The target is the polymerase beta nucleotidyltransferase domain-containing protein from Desulfobacteraceae.

Target sequence: MSSAKDNALNKARKLIKLLNLNGIEVSEAYLFGSVTRGTAHNNSDIDIAIVSKNFTGIPFYDVQTISKYRRSIDLKLEVHPFSMDDILVDAPLFFIQIRNEGIRII

Starting nanobody (VHH), numbered sequentially along the chain: EVQLQESGGGLVQAGGSLRLSCAASGSISRFSRYGWYRQAPGKQREVVAVITRLGAIVYVDSVKGRFTISRDNAKNTVYLQMNSLKPEDTAVYYCNVGRGSYGRYQEWGKGTLVTVSS

Predicted structure:
Amino acid sequence: MSSAKDNALNKARKLIKLLNLNGIEVSEAYLFGSVTRGTAHNNSDIDIAIVSKNFTGIPFYDVQTISKYRRSIDLKLEVHPFSMDDILVDAPLFFIQIRNEGIRII
Amino acid sequence: EVQLQESGGGLVQAGGSLRLSCAASGSISRFSRYGWYRQAPGKQREVVAVITRLGAIVYVDSVKGRFTISRDNAKNTVYLQMNSLKPEDTAVYYCNVGRGSYGRYQEWGKGTLVTVSS
């Protein structure tokens, strides 16, 4: 039986593969939140940060871009898109914390 | 810090065209996003078009196929070509440059009025 963390990693990897296959180049990805702190349960969200050059940095549009791929895998996936341009220019504290404390997937 | 100045607004009949320009007082190359927003009387300001430094482009649905955003970093200028204008496009158009997630760093122009008569 896979742990909650292993289950989250498997779903995150499926999402990343699907995004890459559909022209959304994933340069970095991280799990964070309850799954990384060991407090996750069956109804917990799976928090994933995704860095891509194909994101605009406007969360409404970037979340919309990935919405159908998320739905095809698991509605509990909470995707936090980050524009590669934003993190190269001025990475926000939230992203820095994810990079330091999260589980890097790629 | 840069200052932005819009130009190219004015009165135009429906079906006509205008080209907006946004000149920056300095280099805009350090920003992540470059865009045009508009605000009609009594409405909230809305995004019209955004182009990123790495080339992603978004348009609001009502302008797709009619408006084209572009930029020229060497001239520190952002453009909006507006074709097939409609009375609904009447608004003050604002230039914006920004960086950082969640809109943390932004500079706004003063706006240029576009009026489209029927």

All structures and outcomes described here are computed predictions, and none rests on a binding measurement.

## Round 1: G98K and G103S

The first round replaces two glycines in the binder's CDR3, neither in steady contact with the target. For the G98K/G103S variant, we would expect stronger binding than for the starting design, and it becomes the incumbent.

Lys98 finds no steady partner, and Ser103 only grazes target Asp90. Elsewhere, binder Thr52 and the backbone of Leu54 gain hydrogen bonds to target Asp85, and Leu54 meets target Met84. Asp85 loses its hydrogen bond with binder Ser32 and its salt bridge with Arg53, while target Asp86 loses its bond to the binder's Gly100 backbone. Removing glycines may stiffen CDR3 and reseat the binder, but neither replacement can be credited alone.

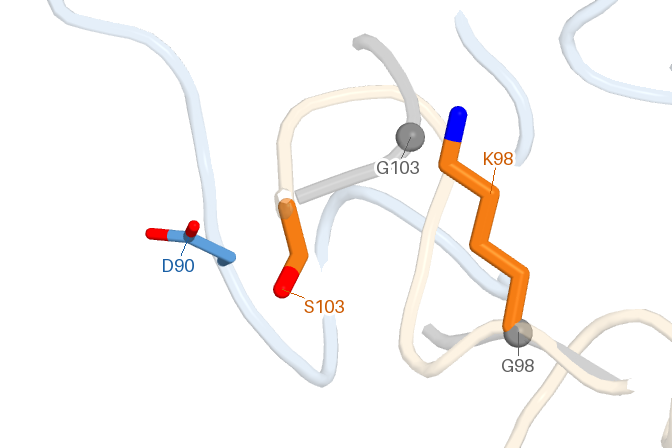
G98K and G103S with target Asp90, the old binder laid onto the new pose; old side chains are gray, new ones orange and target residues blue. Here and below, any dashes link polar atoms that lie close in one sampled model; the text counts only contacts that most of the models share.

## Round 2: Y105D

Binder Tyr105, in CDR3, has no lasting target contact. In simulations of the complex, the Y105D variant is predicted to bind more favorably than the incumbent, and it takes the incumbent's place. Asp105 has no lasting contact either, so the contacts leave the gain unexplained.

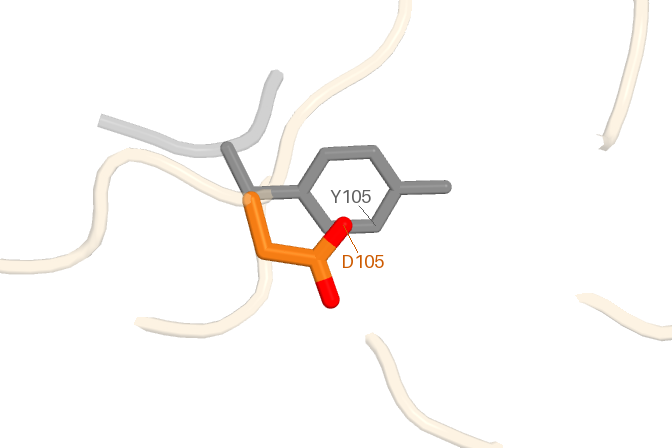
Y105D, with no target residue near enough to be drawn.

## Round 3: A56W

Binder Ala56, in CDR2, rests against Asn54 and Thr56 in a target loop. A56W is predicted to weaken binding greatly and is discarded. The variant cannot be placed reliably on the target, which suggests that an indole ring does not fit where the methyl group sits.

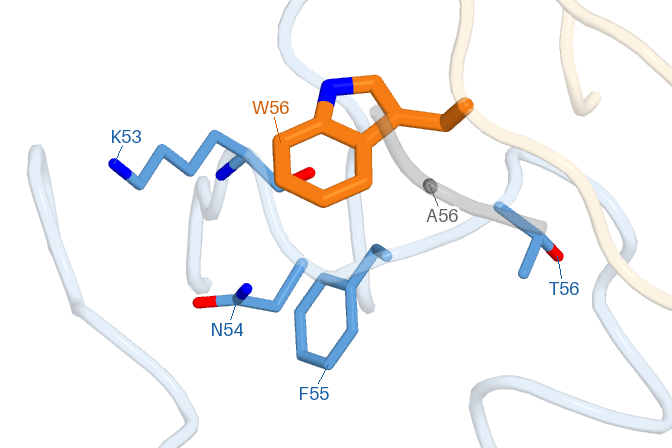
A56W with target Lys53, Asn54, Phe55 and Thr56.

## Round 4: Y102H

Tyr102, in the binder's CDR3, lies against target Asp86 and Pro92. We would expect the Y102H variant to bind about on par with the incumbent, which is retained. His102 holds no steady contact, while binder Ser101 settles against target Gly57. Perhaps the tyrosine contributes little, or its neighbor compensates.

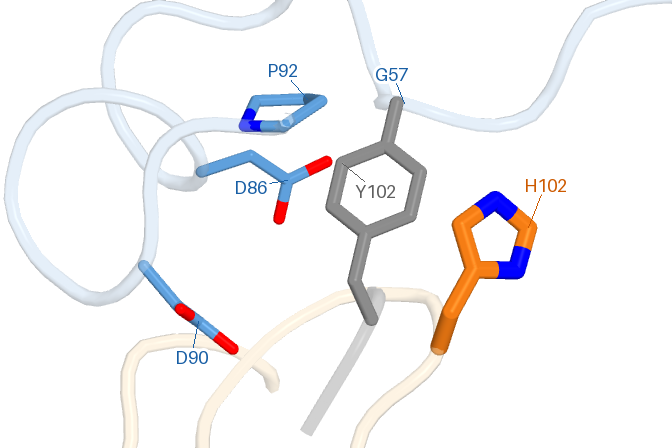
Y102H with target Gly57, Asp86, Asp90 and Pro92.

## Round 5: Q106E

Binder Gln106 is another CDR3 residue without a steady partner on the target. In the modelled complex, the Q106E variant is expected to bind more favorably than the incumbent and is carried forward. Glu106 also lacks a partner, but the binder's framework Val47 regains a contact with target Tyr61 seen in the starting design. The benefit is probably indirect.

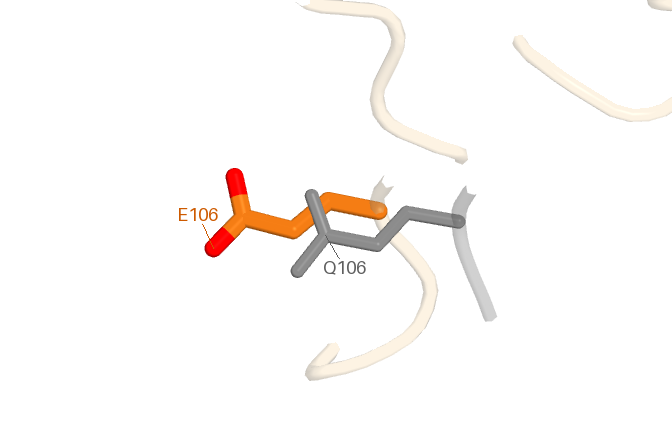
Q106E, with no target residue within drawing distance.

## Round 6: S32N and G100D

Binder Ser32 in CDR1 and Gly100 in CDR3 both brush target Asp86 and Val89, and Ser32 also grazes Asp85. Together, S32N and G100D are predicted to weaken binding sharply, and neither is kept. No dependable binding arrangement emerges. Repulsion between the new aspartate and the target's acidic residues is plausible, although the larger asparagine could also be responsible.

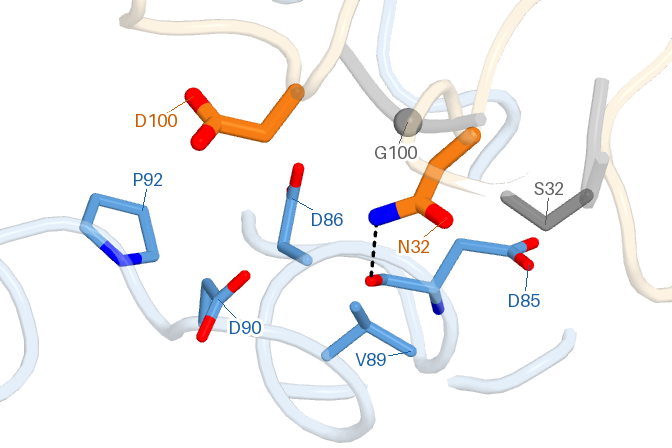
S32N and G100D with target Asp85, Asp86, Val89, Asp90 and Pro92.

## Round 7: A56H

This round returns to the CDR2 alanine beside target Asn54 and Thr56. For the A56H variant, we would expect far weaker binding than the incumbent's, so alanine stays. The binder's placement is again uncertain. Histidine is smaller and more polar than tryptophan, yet its ring may still crowd the target loop.

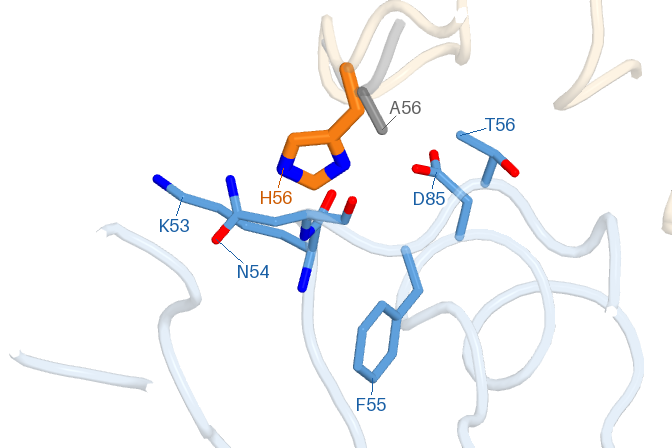
A56H laid onto the earlier design's pose, with target Lys53, Asn54, Phe55, Thr56 and Asp85.

## Round 8: R53E

Binder Arg53, in CDR2, forms a backbone hydrogen bond to target Asp85. In simulations, the R53E variant is predicted to bind much less favorably than the incumbent and is dropped. It has no well-defined position on the target. Glutamate could offer the same backbone bond, so the likely difficulty is a negative side chain replacing a positive one near Asp85.

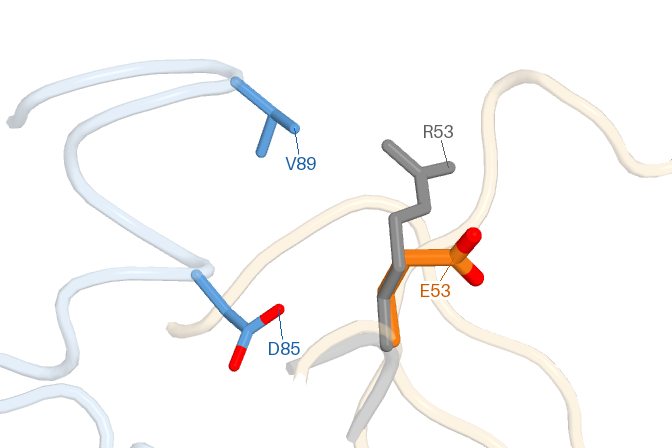
R53E laid onto the earlier design's pose, with target Asp85 and Val89.

## Round 9: L54A

Binder Leu54, in CDR2, nestles against target Lys53, Met84 and Asp85, and its backbone bonds to Asp85. L54A weakens predicted binding, and the incumbent stands.

Ala54 keeps the backbone bond but loses the packing. Target Asp85 also loses its packing with binder Thr52 and its bond to the Arg53 backbone, and binder Ala56 parts from target Thr56. The leucine side chain thus appears to steady the surrounding loop as well as cover target surface.

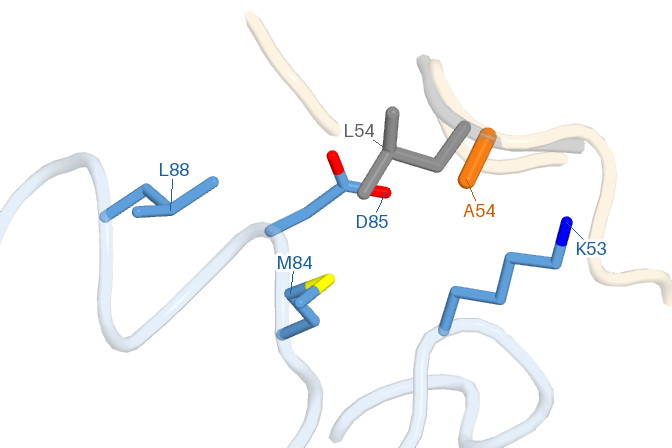
L54A with target Lys53, Met84, Asp85 and Leu88.

## Round 10: T52L and L54F

In CDR2, binder Thr52 touches target Thr56 and Asp85 and hydrogen bonds to the latter, while Leu54 covers target Lys53, Met84 and Asp85. We would expect the T52L/L54F variant to bind far more weakly than the incumbent, and it is set aside. No reliable complex is obtained. Leucine lacks threonine's hydroxyl and phenylalanine may be too bulky, but their effects cannot be separated.

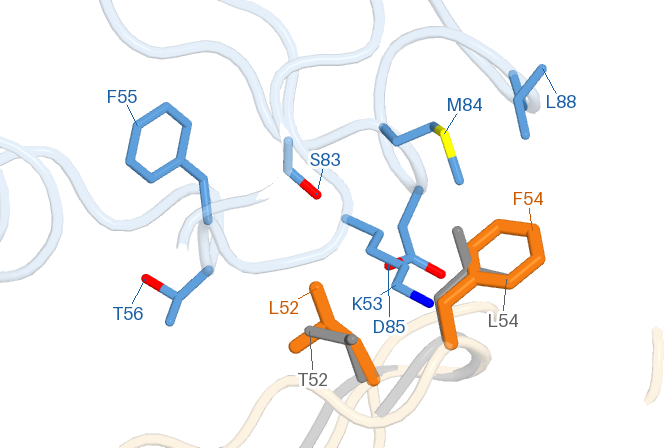
T52L and L54F with target residues including Lys53, Thr56, Met84 and Asp85.

## Round 11: V58L and Y59F

Binder Val58, in CDR2, sits against target Thr56 and the helical residue Tyr61, which binder Tyr59 only skims. In the computed complex, the V58L/Y59F variant is predicted to bind more favorably than the incumbent, which it succeeds.

Leu58 lies against target Ile58 and Tyr61, Phe59 has no steady contact, and binder Val50 gives up its contact with target Ile58. The longer leucine may fill this hydrophobic patch better, though Phe59 could also contribute.

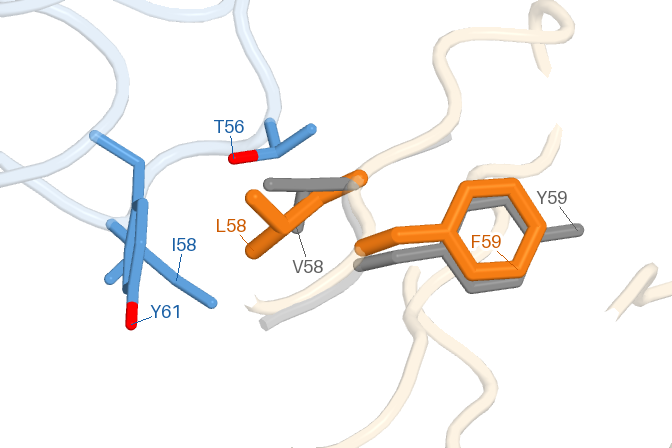
V58L and Y59F with target Thr56, Ile58 and Tyr61.

## Round 12: L58G

This replacement removes the side chain of binder Leu58, which spans target Ile58 and Tyr61. L58G is predicted to weaken binding severely and is not adopted. The variant cannot be positioned with confidence, plausibly because glycine leaves the hydrophobic patch uncovered and loosens the backbone.

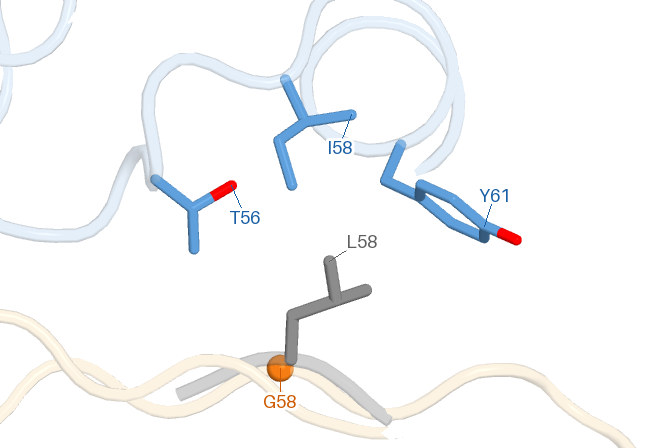
L58G laid onto the earlier design's pose, with target Thr56, Ile58 and Tyr61.

## Round 13: A56T

Threonine now replaces binder Ala56, next to target Asn54 and Thr56. For the A56T variant, expected binding is far weaker than the incumbent's, and alanine is retained.

The threonine touches target Asn54 and hydrogen bonds to the backbone of target Lys53, but binder Leu54 loses its packing with that lysine. Binder Ser32 gains a bond to target Asp86 and contact with Val89, and binder Arg33 meets target Ile58. Added contacts need not mean a better fit: as with tryptophan and histidine, extra bulk probably disturbs the seating of CDR2.

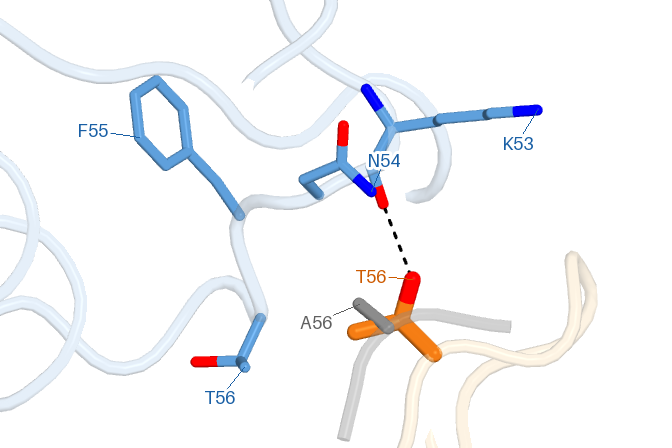
A56T with target Lys53, Asn54, Phe55 and Thr56.

## Round 14: L58I and S101E

Binder Leu58 contacts target Ile58 and Tyr61. Binder Ser101, in CDR3, hydrogen bonds to the backbone of target Gly57 and, through both side chain and backbone, to target Asp86. In simulations, the L58I/S101E variant is predicted to bind much less favorably than the incumbent and is rejected.

The isoleucine meets target Thr56 and Tyr61, while Glu101 leans on target Pro59 and keeps only the backbone bond to Asp86. Binder Ser32 gains contacts with target Asp86 and Val89, and Arg33 with target Gly57, but binder Arg53 loses its bond to Asp85. Trading a hydroxyl for a carboxylate beside Asp86 is probably costly, although this round alone cannot apportion the loss.

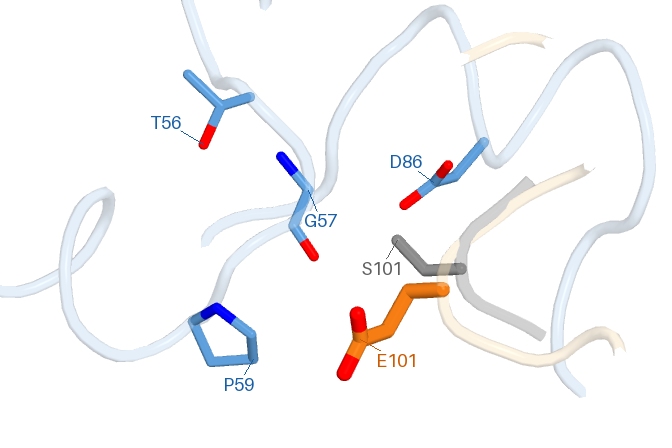
S101E with target Thr56, Gly57, Pro59 and Asp86.

## Round 15: R33Q

Binder Arg33, in CDR1, makes only glancing contact with target Thr56, Gly57 and Ile58. R33Q greatly weakens predicted binding, so arginine stays. Gln33 hydrogen bonds to the backbone of target Thr56, and binder Ser101 gains packing with target Gly57. These contacts do not explain the loss, which may reflect the removal of a positive charge near an acidic surface.

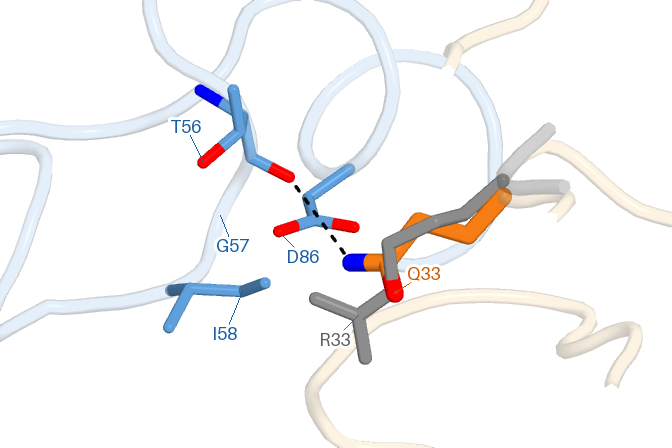
R33Q with target Thr56, Gly57, Ile58 and Asp86.

## Round 16: L58I

Here only binder Leu58, the partner of target Ile58 and Tyr61, is replaced. We would expect the L58I variant to bind more weakly than the incumbent, which remains in place.

Like the original valine, isoleucine touches target Thr56 and Tyr61, leaving target Ile58 to binder Val50. Both side chains branch at the beta carbon, so leucine's more distant branch may suit the patch better. The loss is milder than in round 14, implying that S101E adds its own penalty there.

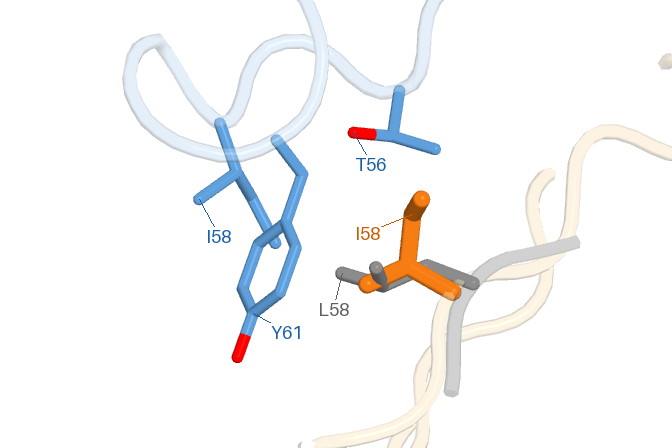
L58I with target Thr56, Ile58 and Tyr61.

## The final design

The best design comes from round 11 and carries G98K, G103S, Y105D, Q106E, V58L and Y59F. It is predicted to bind far more strongly than the starting nanobody, with a confidently modelled interface.

Final sequence: EVQLQESGGGLVQAGGSLRLSCAASGSISRFSRYGWYRQAPGKQREVVAVITRLGAILFVDSVKGRFTISRDNAKNTVYLQMNSLKPEDTAVYYCNVKRGSYSRDEEWGKGTLVTVSS

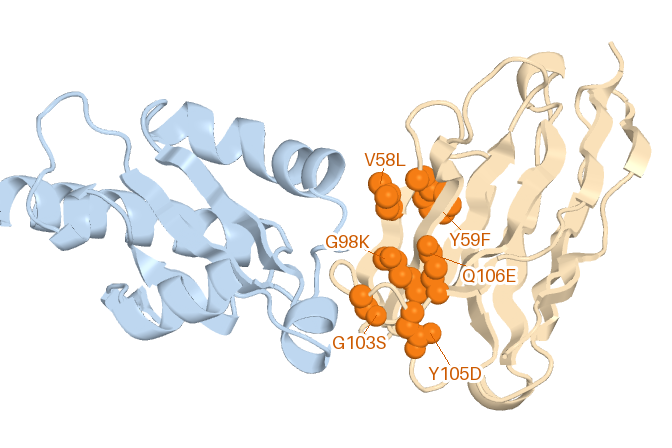
The whole final complex, with the target pale blue, the binder pale orange and side chains that differ from the start as orange spheres.

The predictions favor a closely fitted CDR2. Binder Thr52 and the backbones of Arg53 and Leu54 hydrogen bond to target Asp85, while the leucine side chain covers target Lys53 and Met84. Binder position 56 favors the small alanine, and position 58 favors leucine against target Ile58 and Tyr61, with framework Val47 alongside. In CDR3, the small, polar Ser101 links target Gly57 and Asp86, and Arg99 rests on target Val89, whereas Tyr102 tolerates histidine.

The predictions disfavor added bulk at binder position 56, alanine at 54, glycine or isoleucine at 58, enlarging 52 and 54 together, and the tested replacements of Arg33 and Arg53. Every variant that adds an acid near target Asp85 or Asp86, at binder position 53, 100 or 101, fares much worse, although only R53E is tested alone. Acidic side chains are instead favored at 105 and 106, away from direct contact with the target.